# Reshaping a nanobody against a bacterial cyclopropane synthase

A leucine on one of the target's helices lay at the heart of this site, ringed by side chains from a nanobody's loops and framework. The target was bacterial cyclopropane-fatty-acyl-phospholipid synthase, represented by a sequence that may cover only part of the enzyme. Each effect reported here rested on a computed assessment of a predicted structure, with nothing measured.

Target sequence: MGVDYQKITEEILELAGMKINGSAPWDIQVHNKEFFKRVISEGELGIGESYVDGWWDAEKIESIYR

Starting nanobody, 123 residues: QVQLQESGGGLVQAGGSLRLTCALSERTDSTLVLGWFRQPPGKEREFVASLIVIFGIIHYTDSVKGRFTISRDNAENTLYLQMNSLKTEDTAVYYCAALVLLSRSTFSIKKYWGQGTQVTVSS

Structure prediction before any mutation:
Amino acid sequence: MGVDYQKITEEILELAGMKINGSAPWDIQVHNKEFFKRVISEGELGIGESYVDGWWDAEKIESIYR
Amino acid sequence: QVQLQESGGGLVQAGGSLRLTCALSERTDSTLVLGWFRQPPGKEREFVASLIVIFGIIHYTDSVKGRFTISRDNAENTLYLQMNSLKTEDTAVYYCAALVLLSRSTFSIKKYWGQGTQVTVSS
């Protein structure tokens, strides 16, 4: 019985006006499906380190960080 | 059960400022996202700004970027939206929203909405 990490991540981003693999500059393009578990499990560290590892990108990366 | 209450709306001239406040009924370390949405007259509710607490990310819709600032006061359990350089297009009912983790073991989540506060920008 597993947690659907992708669905949880999508719910989070939806409330932030962002989509997984959408066409907007701030939408997150996912290249490694391990991304979802990592970011839910590790929060801010997970999203930052998975970016460095090439697991995701966005056209307008600046709009994603504070 | 979390309840959200917006305040701070009103009538303001274009170019003016307003600060919206969203009071959350209880402090929770389980908040994943806090956000502001708005519903202009005759239109669907649209995204304005969010604080993605779990990721440490702030996102604004393009039309408000540079004019609006989202912020949070954990001690007061309050979310803010500072709205500067207001335009007539900003006229809408503004809603705050929260996404909350109800259970860490099942990752059960729930979305909560406030009742809305009217912002009217006159030319």

Numbering ran sequentially along each chain and followed no antibody scheme. The leucine was target Leu15, whose helix also presented nonpolar Ile12 and Ala16 and acidic Glu11 and Glu14. The binder's CDR3 loop lay along this helix, while CDR2 reached across to target Val39, Ile40 and Ile47.

Each round altered the best design so far, called the incumbent. Changes were carried forward only when the variant was predicted to improve on it.

## The flanks of CDR3 and CDR2

Round 1 made the change I109L in CDR3, and the variant's predicted binding resembled that of the incumbent. Binder Ile109 had rested against target Glu11, and leucine kept that contact while also reaching target Ile8. Rearranging the branches of a nonpolar side chain thus added a contact without any evident benefit.

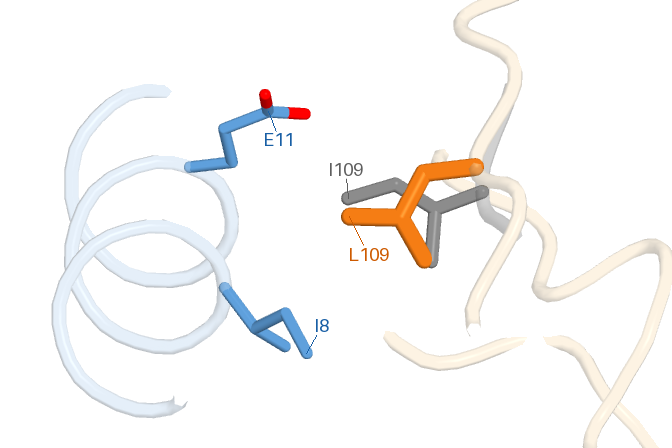
I109L beside target Ile8 and Glu11, with the old side chain in gray, the new one in orange and target residues in blue. Here and below, any dashes link polar atoms that lie close in one sampled model; some don't hold up in repeat predictions, and the text doesn't count them.

Round 2 tried L51F+I57M in CDR2, and the modelled association was favored over the incumbent's. Binder position 51 made no consistent contact with either side chain. Ile57 had touched target Ile64, whereas the longer, more flexible Met57 also reached Ile47. Elsewhere, binder Lys111 gained a salt bridge to target Glu14. Better nonpolar packing and the new charge pair could both have helped, though neither change was tested alone. This variant became the incumbent.

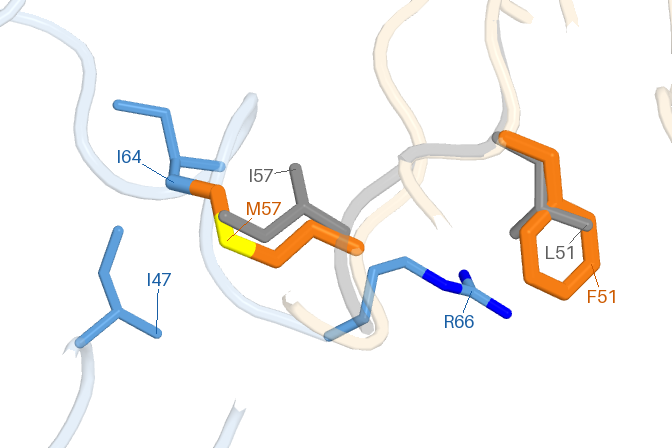
L51F+I57M with target Ile47, Ile64 and Arg66.

In round 3, the binder bearing F107G was predicted to engage the target about as tightly as the incumbent did. The CDR3 ring had covered target Val3, Ile8 and Ile40, while glycine only grazed Val3 and Ile8. That packing apparently contributed little on balance, however substantial it looked. The incumbent stayed as it was.

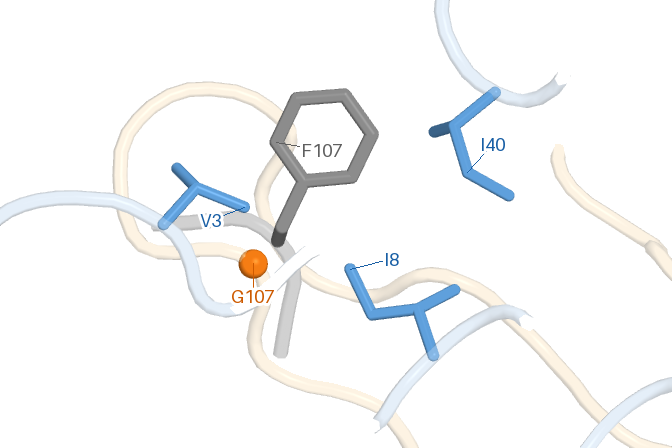
F107G with target Val3, Ile8 and Ile40.

## The tip of CDR2

Round 4 introduced G56H, and computed binding trailed that of the incumbent. Binder Gly56 had only brushed target Glu44 and Arg66. Histidine settled against Glu44, but neighboring binder Phe55 lost its contact with target Ile12. Glycine allows backbone shapes that other residues resist, so adding a side chain may have disturbed the loop.

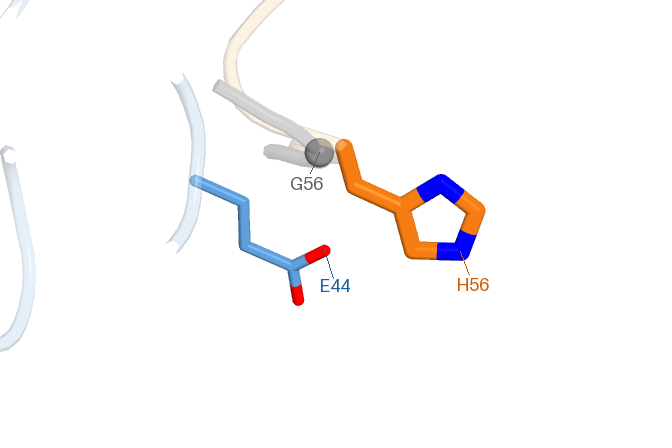
G56H beside target Glu44.

Round 5 tested F55K, and the predicted association was strongly disfavored relative to the incumbent's. Binder Phe55 had nestled among target Ile12, Val39, Gly43 and Ile47. The variant could not be placed reliably on the target, leaving its contacts unknown. A likely difficulty was that lysine's charged end would have to shed water to occupy this nonpolar patch.

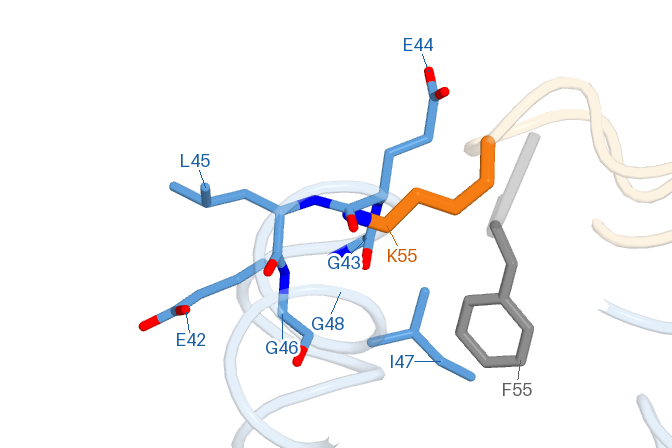
F55K laid onto the earlier design's pose, near target Gly43, Glu44 and Ile47.

In round 6, the binder bearing F55R+I58D was expected to engage the target far less tightly than the incumbent did. No dependable arrangement of the complex emerged. Binder Ile58 had leaned on target Arg66, with which an aspartate might in principle pair, but arginine again put a charge in place of the Phe55 ring. Given round 5, that alone could have sufficed, and the effect of Asp58 remained unresolved.

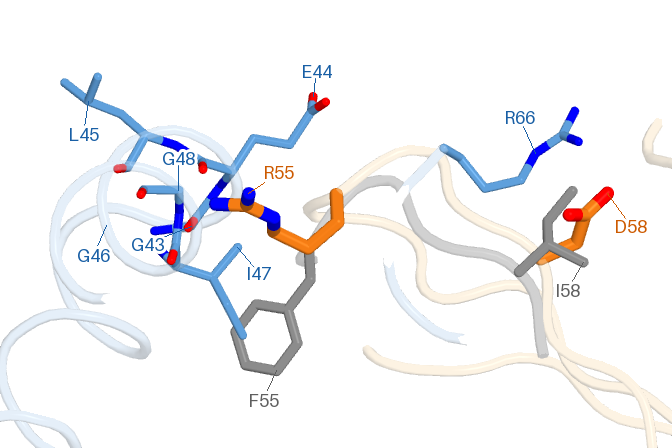
F55R+I58D laid onto the earlier design's pose, near target Glu44, Ile47 and Arg66.

## The end of the Leu15 helix

Round 7 combined S50M+H59V in CDR2, and predicted binding fell far behind the incumbent's. Binder Ser50 had sat against target Ala16, while His59 hydrogen-bonded to the Ala16 backbone and touched target Met18 and Trp26. The variant's placement was uncertain. Valine's side chain cannot make that bond, and methionine may have crowded the helix end, but the two effects could not be separated.

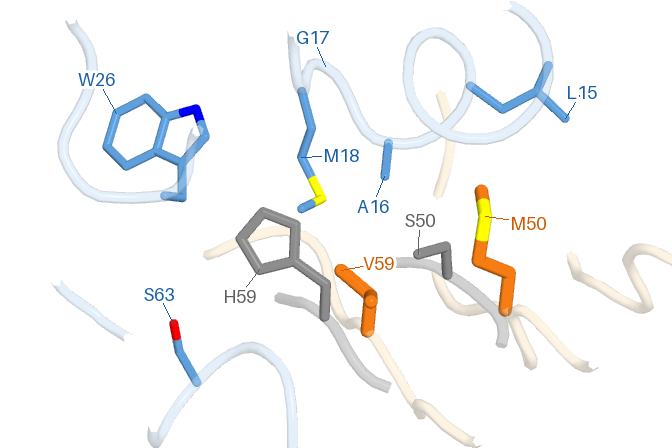
S50M+H59V with target Ala16, Gly17, Met18 and Trp26.

For the binder carrying K111L in round 8, the modelled association was heavily disfavored relative to the incumbent's. Leucine preserved this CDR3 position's packing against target Leu15 but gave up the salt bridge to Glu14. The hydrogen bond to the target's Ala16 backbone passed from binder His59 to Ser50. Among other adjustments, binder Ile54 left target Ile40 and binder Ala97 left Leu15. The lysine's charge therefore seemed to matter, perhaps partly by keeping the surrounding interface aligned.

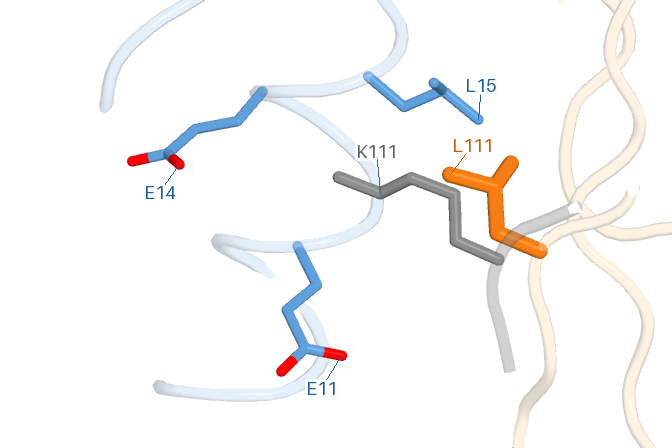
K111L with target Glu11, Glu14 and Leu15.

## Around target Glu44 and Leu15

In round 9, the binder bearing I54L+G56H was predicted to hold the target much less tightly than the incumbent did. Binder position 54 kept its backbone hydrogen bond to target Glu44 and its contact with Ile40, but exchanged Ile12 for Gly43. His56 again met Glu44, and binder Phe55 again lost Ile12. The setback exceeded that of G56H alone, suggesting an added cost when position 54 also let go of Ile12.

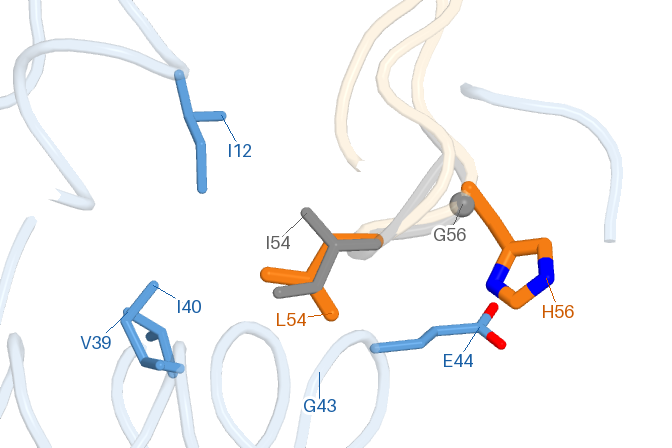
I54L+G56H with target Ile12, Ile40, Gly43 and Glu44.

Round 10 paired S50V+A97E, and computed binding trailed the incumbent's by a wide margin. Both original binder residues were small, with Ser50 against target Ala16 and CDR3 Ala97 against Leu15. No trustworthy structure showed the new contacts. Burying glutamate beside a leucine would plausibly be costly, although the branched valine may also have fitted poorly.

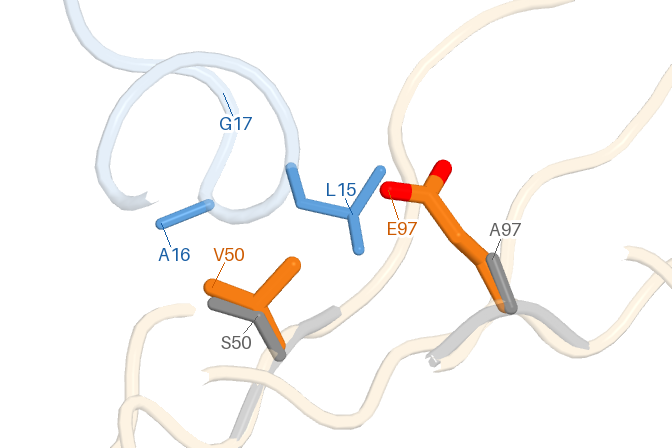
S50V+A97E laid onto the earlier design's pose, beside target Leu15, Ala16 and Gly17.

Round 11 tried G56D, and the predicted association was disfavored relative to the incumbent's. Where glycine had hardly touched the target, aspartate pressed against Glu44, bringing like charges together. Binder Phe107 picked up target Tyr5, but Phe55 once more lost target Ile12. Repulsion may have contributed, yet histidine had produced the same lost contact, so the simpler inference was that this spot suited glycine's size or flexibility.

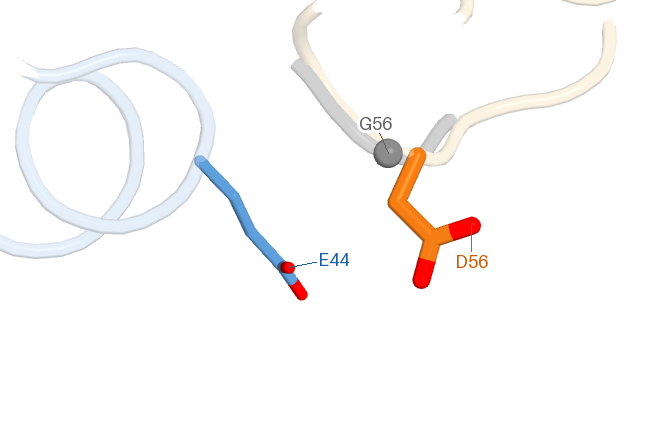
G56D beside target Glu44.

In round 12, the binder bearing A98P+L99F was modelled as engaging the target far less tightly than the incumbent did. In CDR3, Ala98 had skimmed target Leu15 and Leu99 had lain against Glu11 and Ile12. The variant had no well-defined position on the target. Proline restricts the backbone and phenylalanine needs more room, so either might have spoiled the fit along the helix.

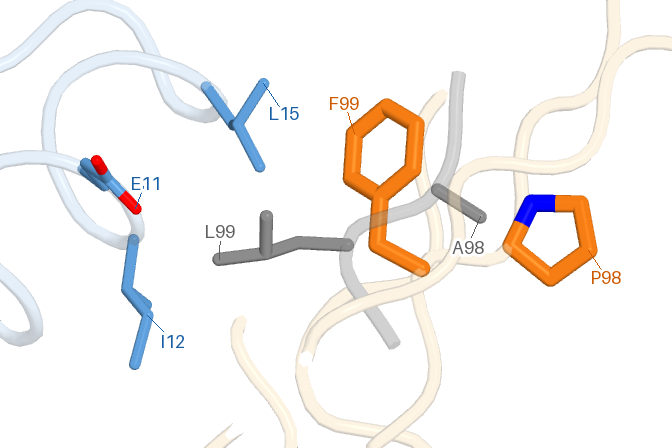
A98P+L99F with target Glu11, Ile12 and Leu15.

## The patch at target Ile47 and Ile64

Round 13 made the change M57G, and predicted binding dropped far below the incumbent's. Binder Met57 had spanned target Ile47 and Ile64, and without it the complex could not be modelled with confidence. Glycine removed the packing surface and may also have loosened CDR2. Together with the starting isoleucine, this pointed to a need for a sizeable nonpolar side chain here.

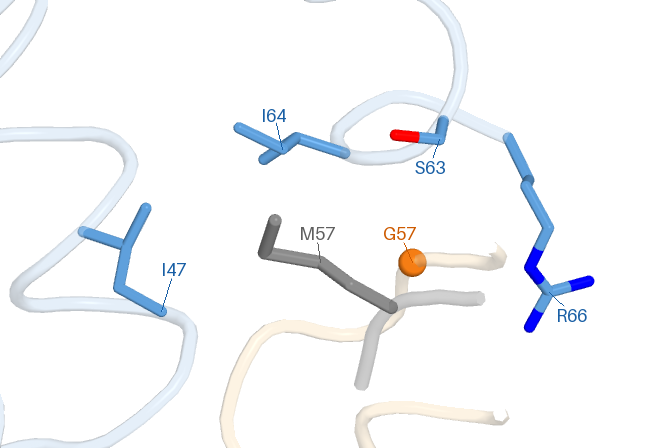
M57G with target Ile47, Ser63, Ile64 and Arg66.

## CDR3 along target Glu11 and Glu14

For the binder carrying F107G+I109T in round 14, the computed association was favored over the incumbent's. Gly107 again gave up the ring's packing. Thr109 touched target Ile8 and hydrogen-bonded to Glu11, against which isoleucine had merely rested. Meanwhile binder Ile54 lost target Ile12, and framework Trp113 lost target Leu15.

Because F107G alone had made little difference to the same incumbent, the gain appeared to come from threonine, at least alongside Gly107. Its hydroxyl offered the glutamate a polar partner, which neither isoleucine nor leucine could. Both changes were carried forward.

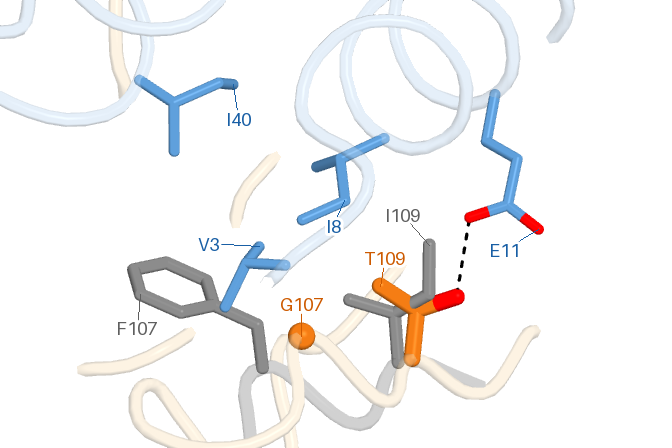
F107G+I109T with target Val3, Ile8, Glu11 and Ile40.

In round 15, the binder bearing L99R was predicted to engage the target more tightly than the incumbent did. Arginine gave up leucine's contact with target Ile12, stayed against Glu11 and formed a salt bridge to Glu14. Binder Ile54 regained target Ile12 and binder Trp113 regained Leu15, while framework Asp62 left target Trp26. A long side chain ending in a positive charge probably suited this acidic edge of the helix, and the variant became the incumbent.

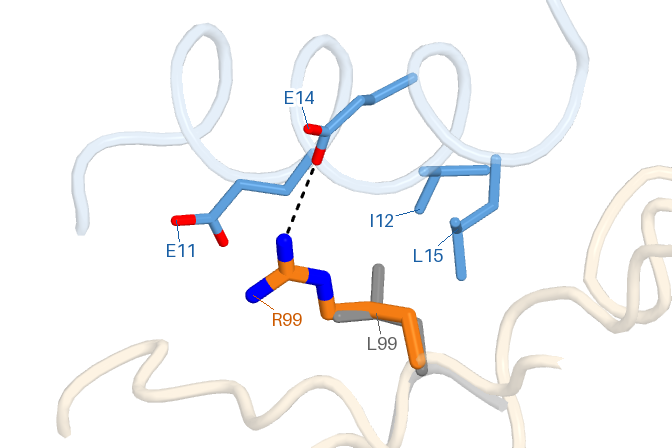
L99R with target Glu11, Ile12, Glu14 and Leu15.

Round 16 tested A98M, and modelled binding resembled that of the incumbent. Like alanine, methionine scarcely reached target Leu15, suggesting that its extra bulk lay outside the interface. Binder Arg99 gained a hydrogen bond to the backbone of target Glu11 without evident benefit, and Ala98 was retained.

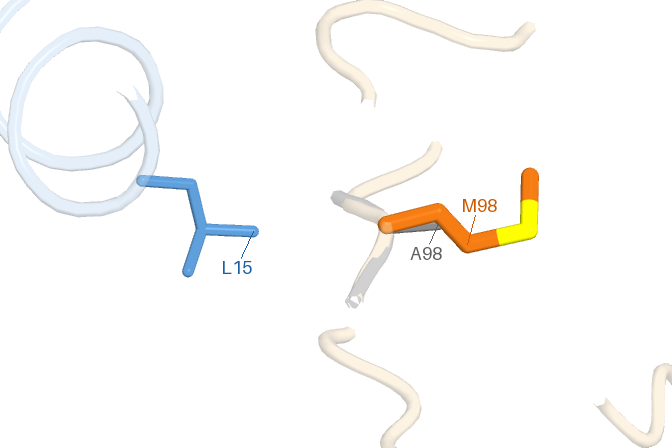
A98M beside target Leu15.

## Across the face of the helix

Round 17 introduced G35R+S50R, and the predicted association was strongly disfavored relative to the incumbent's. In CDR1, Arg35 only grazed target Leu15, as glycine had. Arg50 exchanged serine's contact with target Ala16 for packing against Leu15 and a hydrogen bond to its backbone.

The binder also shifted on the target. CDR2 found new contacts, but framework Phe37 lost target Leu15 and framework Phe47 lost Ala16 and Gly17. One or both bulky arginines may have pried the framework away from the helix.

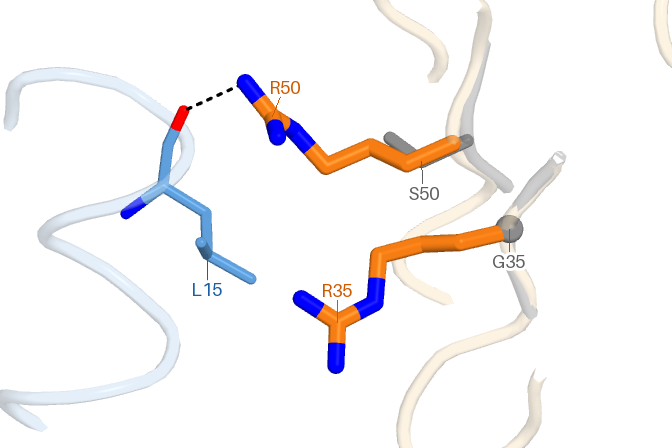
G35R+S50R near target Leu15, with the old binder laid onto the new pose.

In round 18, the binder bearing R99H+T109Y was expected to engage the target much less tightly than the incumbent did. The changes replaced the arginine paired with target Glu14 and the threonine bonded to Glu11, and the resulting complex was too uncertain to interpret. Histidine is shorter than arginine and mostly uncharged, while tyrosine holds its hydroxyl much farther out than threonine, so either could have missed its glutamate.

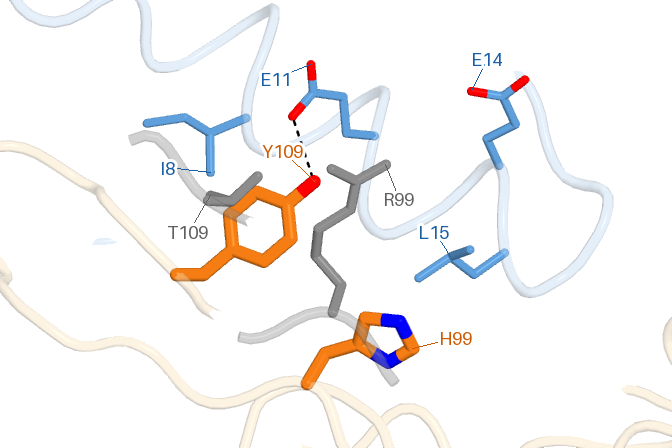
R99H+T109Y with target Ile8, Glu11, Glu14 and Leu15.

Round 19 tried S50R+F55Y, and computed binding fell far short of the incumbent's. No reliable placement was found. Tyrosine added a hydroxyl to the ring that had occupied the nonpolar patch around target Ile12, and arginine replaced the small serine beside Ala16. Since S50R had also featured in round 17, the loss could not be pinned on tyrosine.

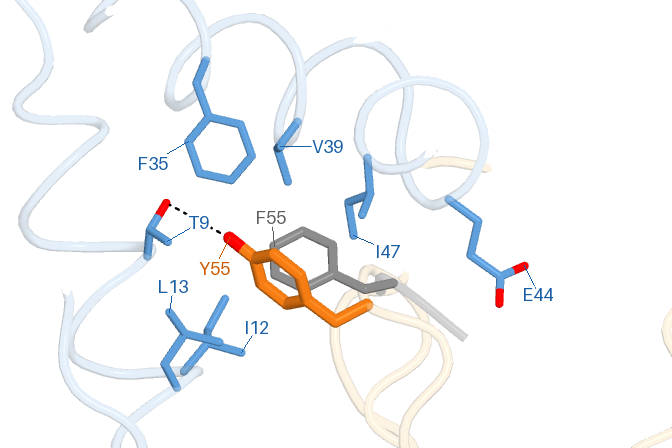
F55Y with target Ile12, Leu13, Val39 and Ile47.

## The whole interface

The best design was the incumbent from round 15, carrying L51F+I57M+L99R+F107G+I109T. Its predicted binding was far better than that of the starting nanobody, and its interface was modelled with confidence.

Final sequence: QVQLQESGGGLVQAGGSLRLTCALSERTDSTLVLGWFRQPPGKEREFVASFIVIFGMIHYTDSVKGRFTISRDNAENTLYLQMNSLKTEDTAVYYCAARVLLSRSTGSTKKYWGQGTQVTVSS

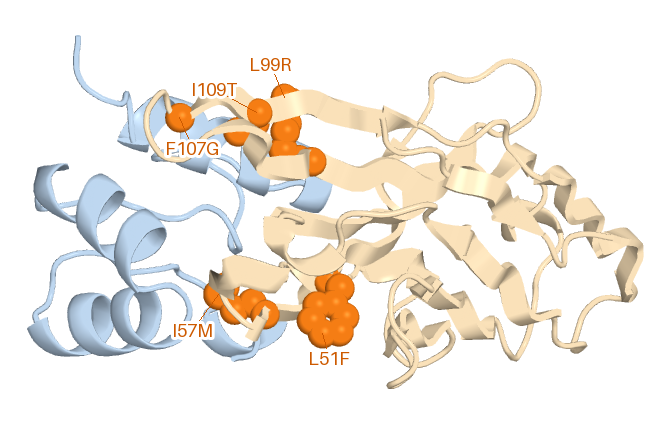
The final complex, with the target in pale blue, the binder in pale orange and side chains that differ from the start as orange spheres.

The predictions favored a binder that covered the target's nonpolar surface with CDR2. That meant Ile54 against target Ile12 and Ile40, aromatic Phe55 among Ile12, Val39 and Ile47, and a long nonpolar Met57 across Ile47, Ile64 and Tyr65. Binder His59 supplied a hydrogen bond to the target's Ala16 backbone. Around target Leu15 and Ala16, the favored designs kept small residues at binder positions 35, 50 and 97, with framework Phe37, Phe47 and Trp113 lying against the helix. The evidence for His59, Ile54 and the small residues came only from paired changes.

Along the helix's acidic edge, the predictions favored positive Arg99 and Lys111 for target Glu14 and a short hydrogen-bond donor, Thr109, for Glu11. The binder's ring at position 107 was dispensable, and extra bulk at 98 brought no gain. The predictions argued against a charge at binder position 55, replacing Gly56, stripping the side chain from 57, removing the charge at 111, or crowding the small positions that faced target Leu15 and Ala16.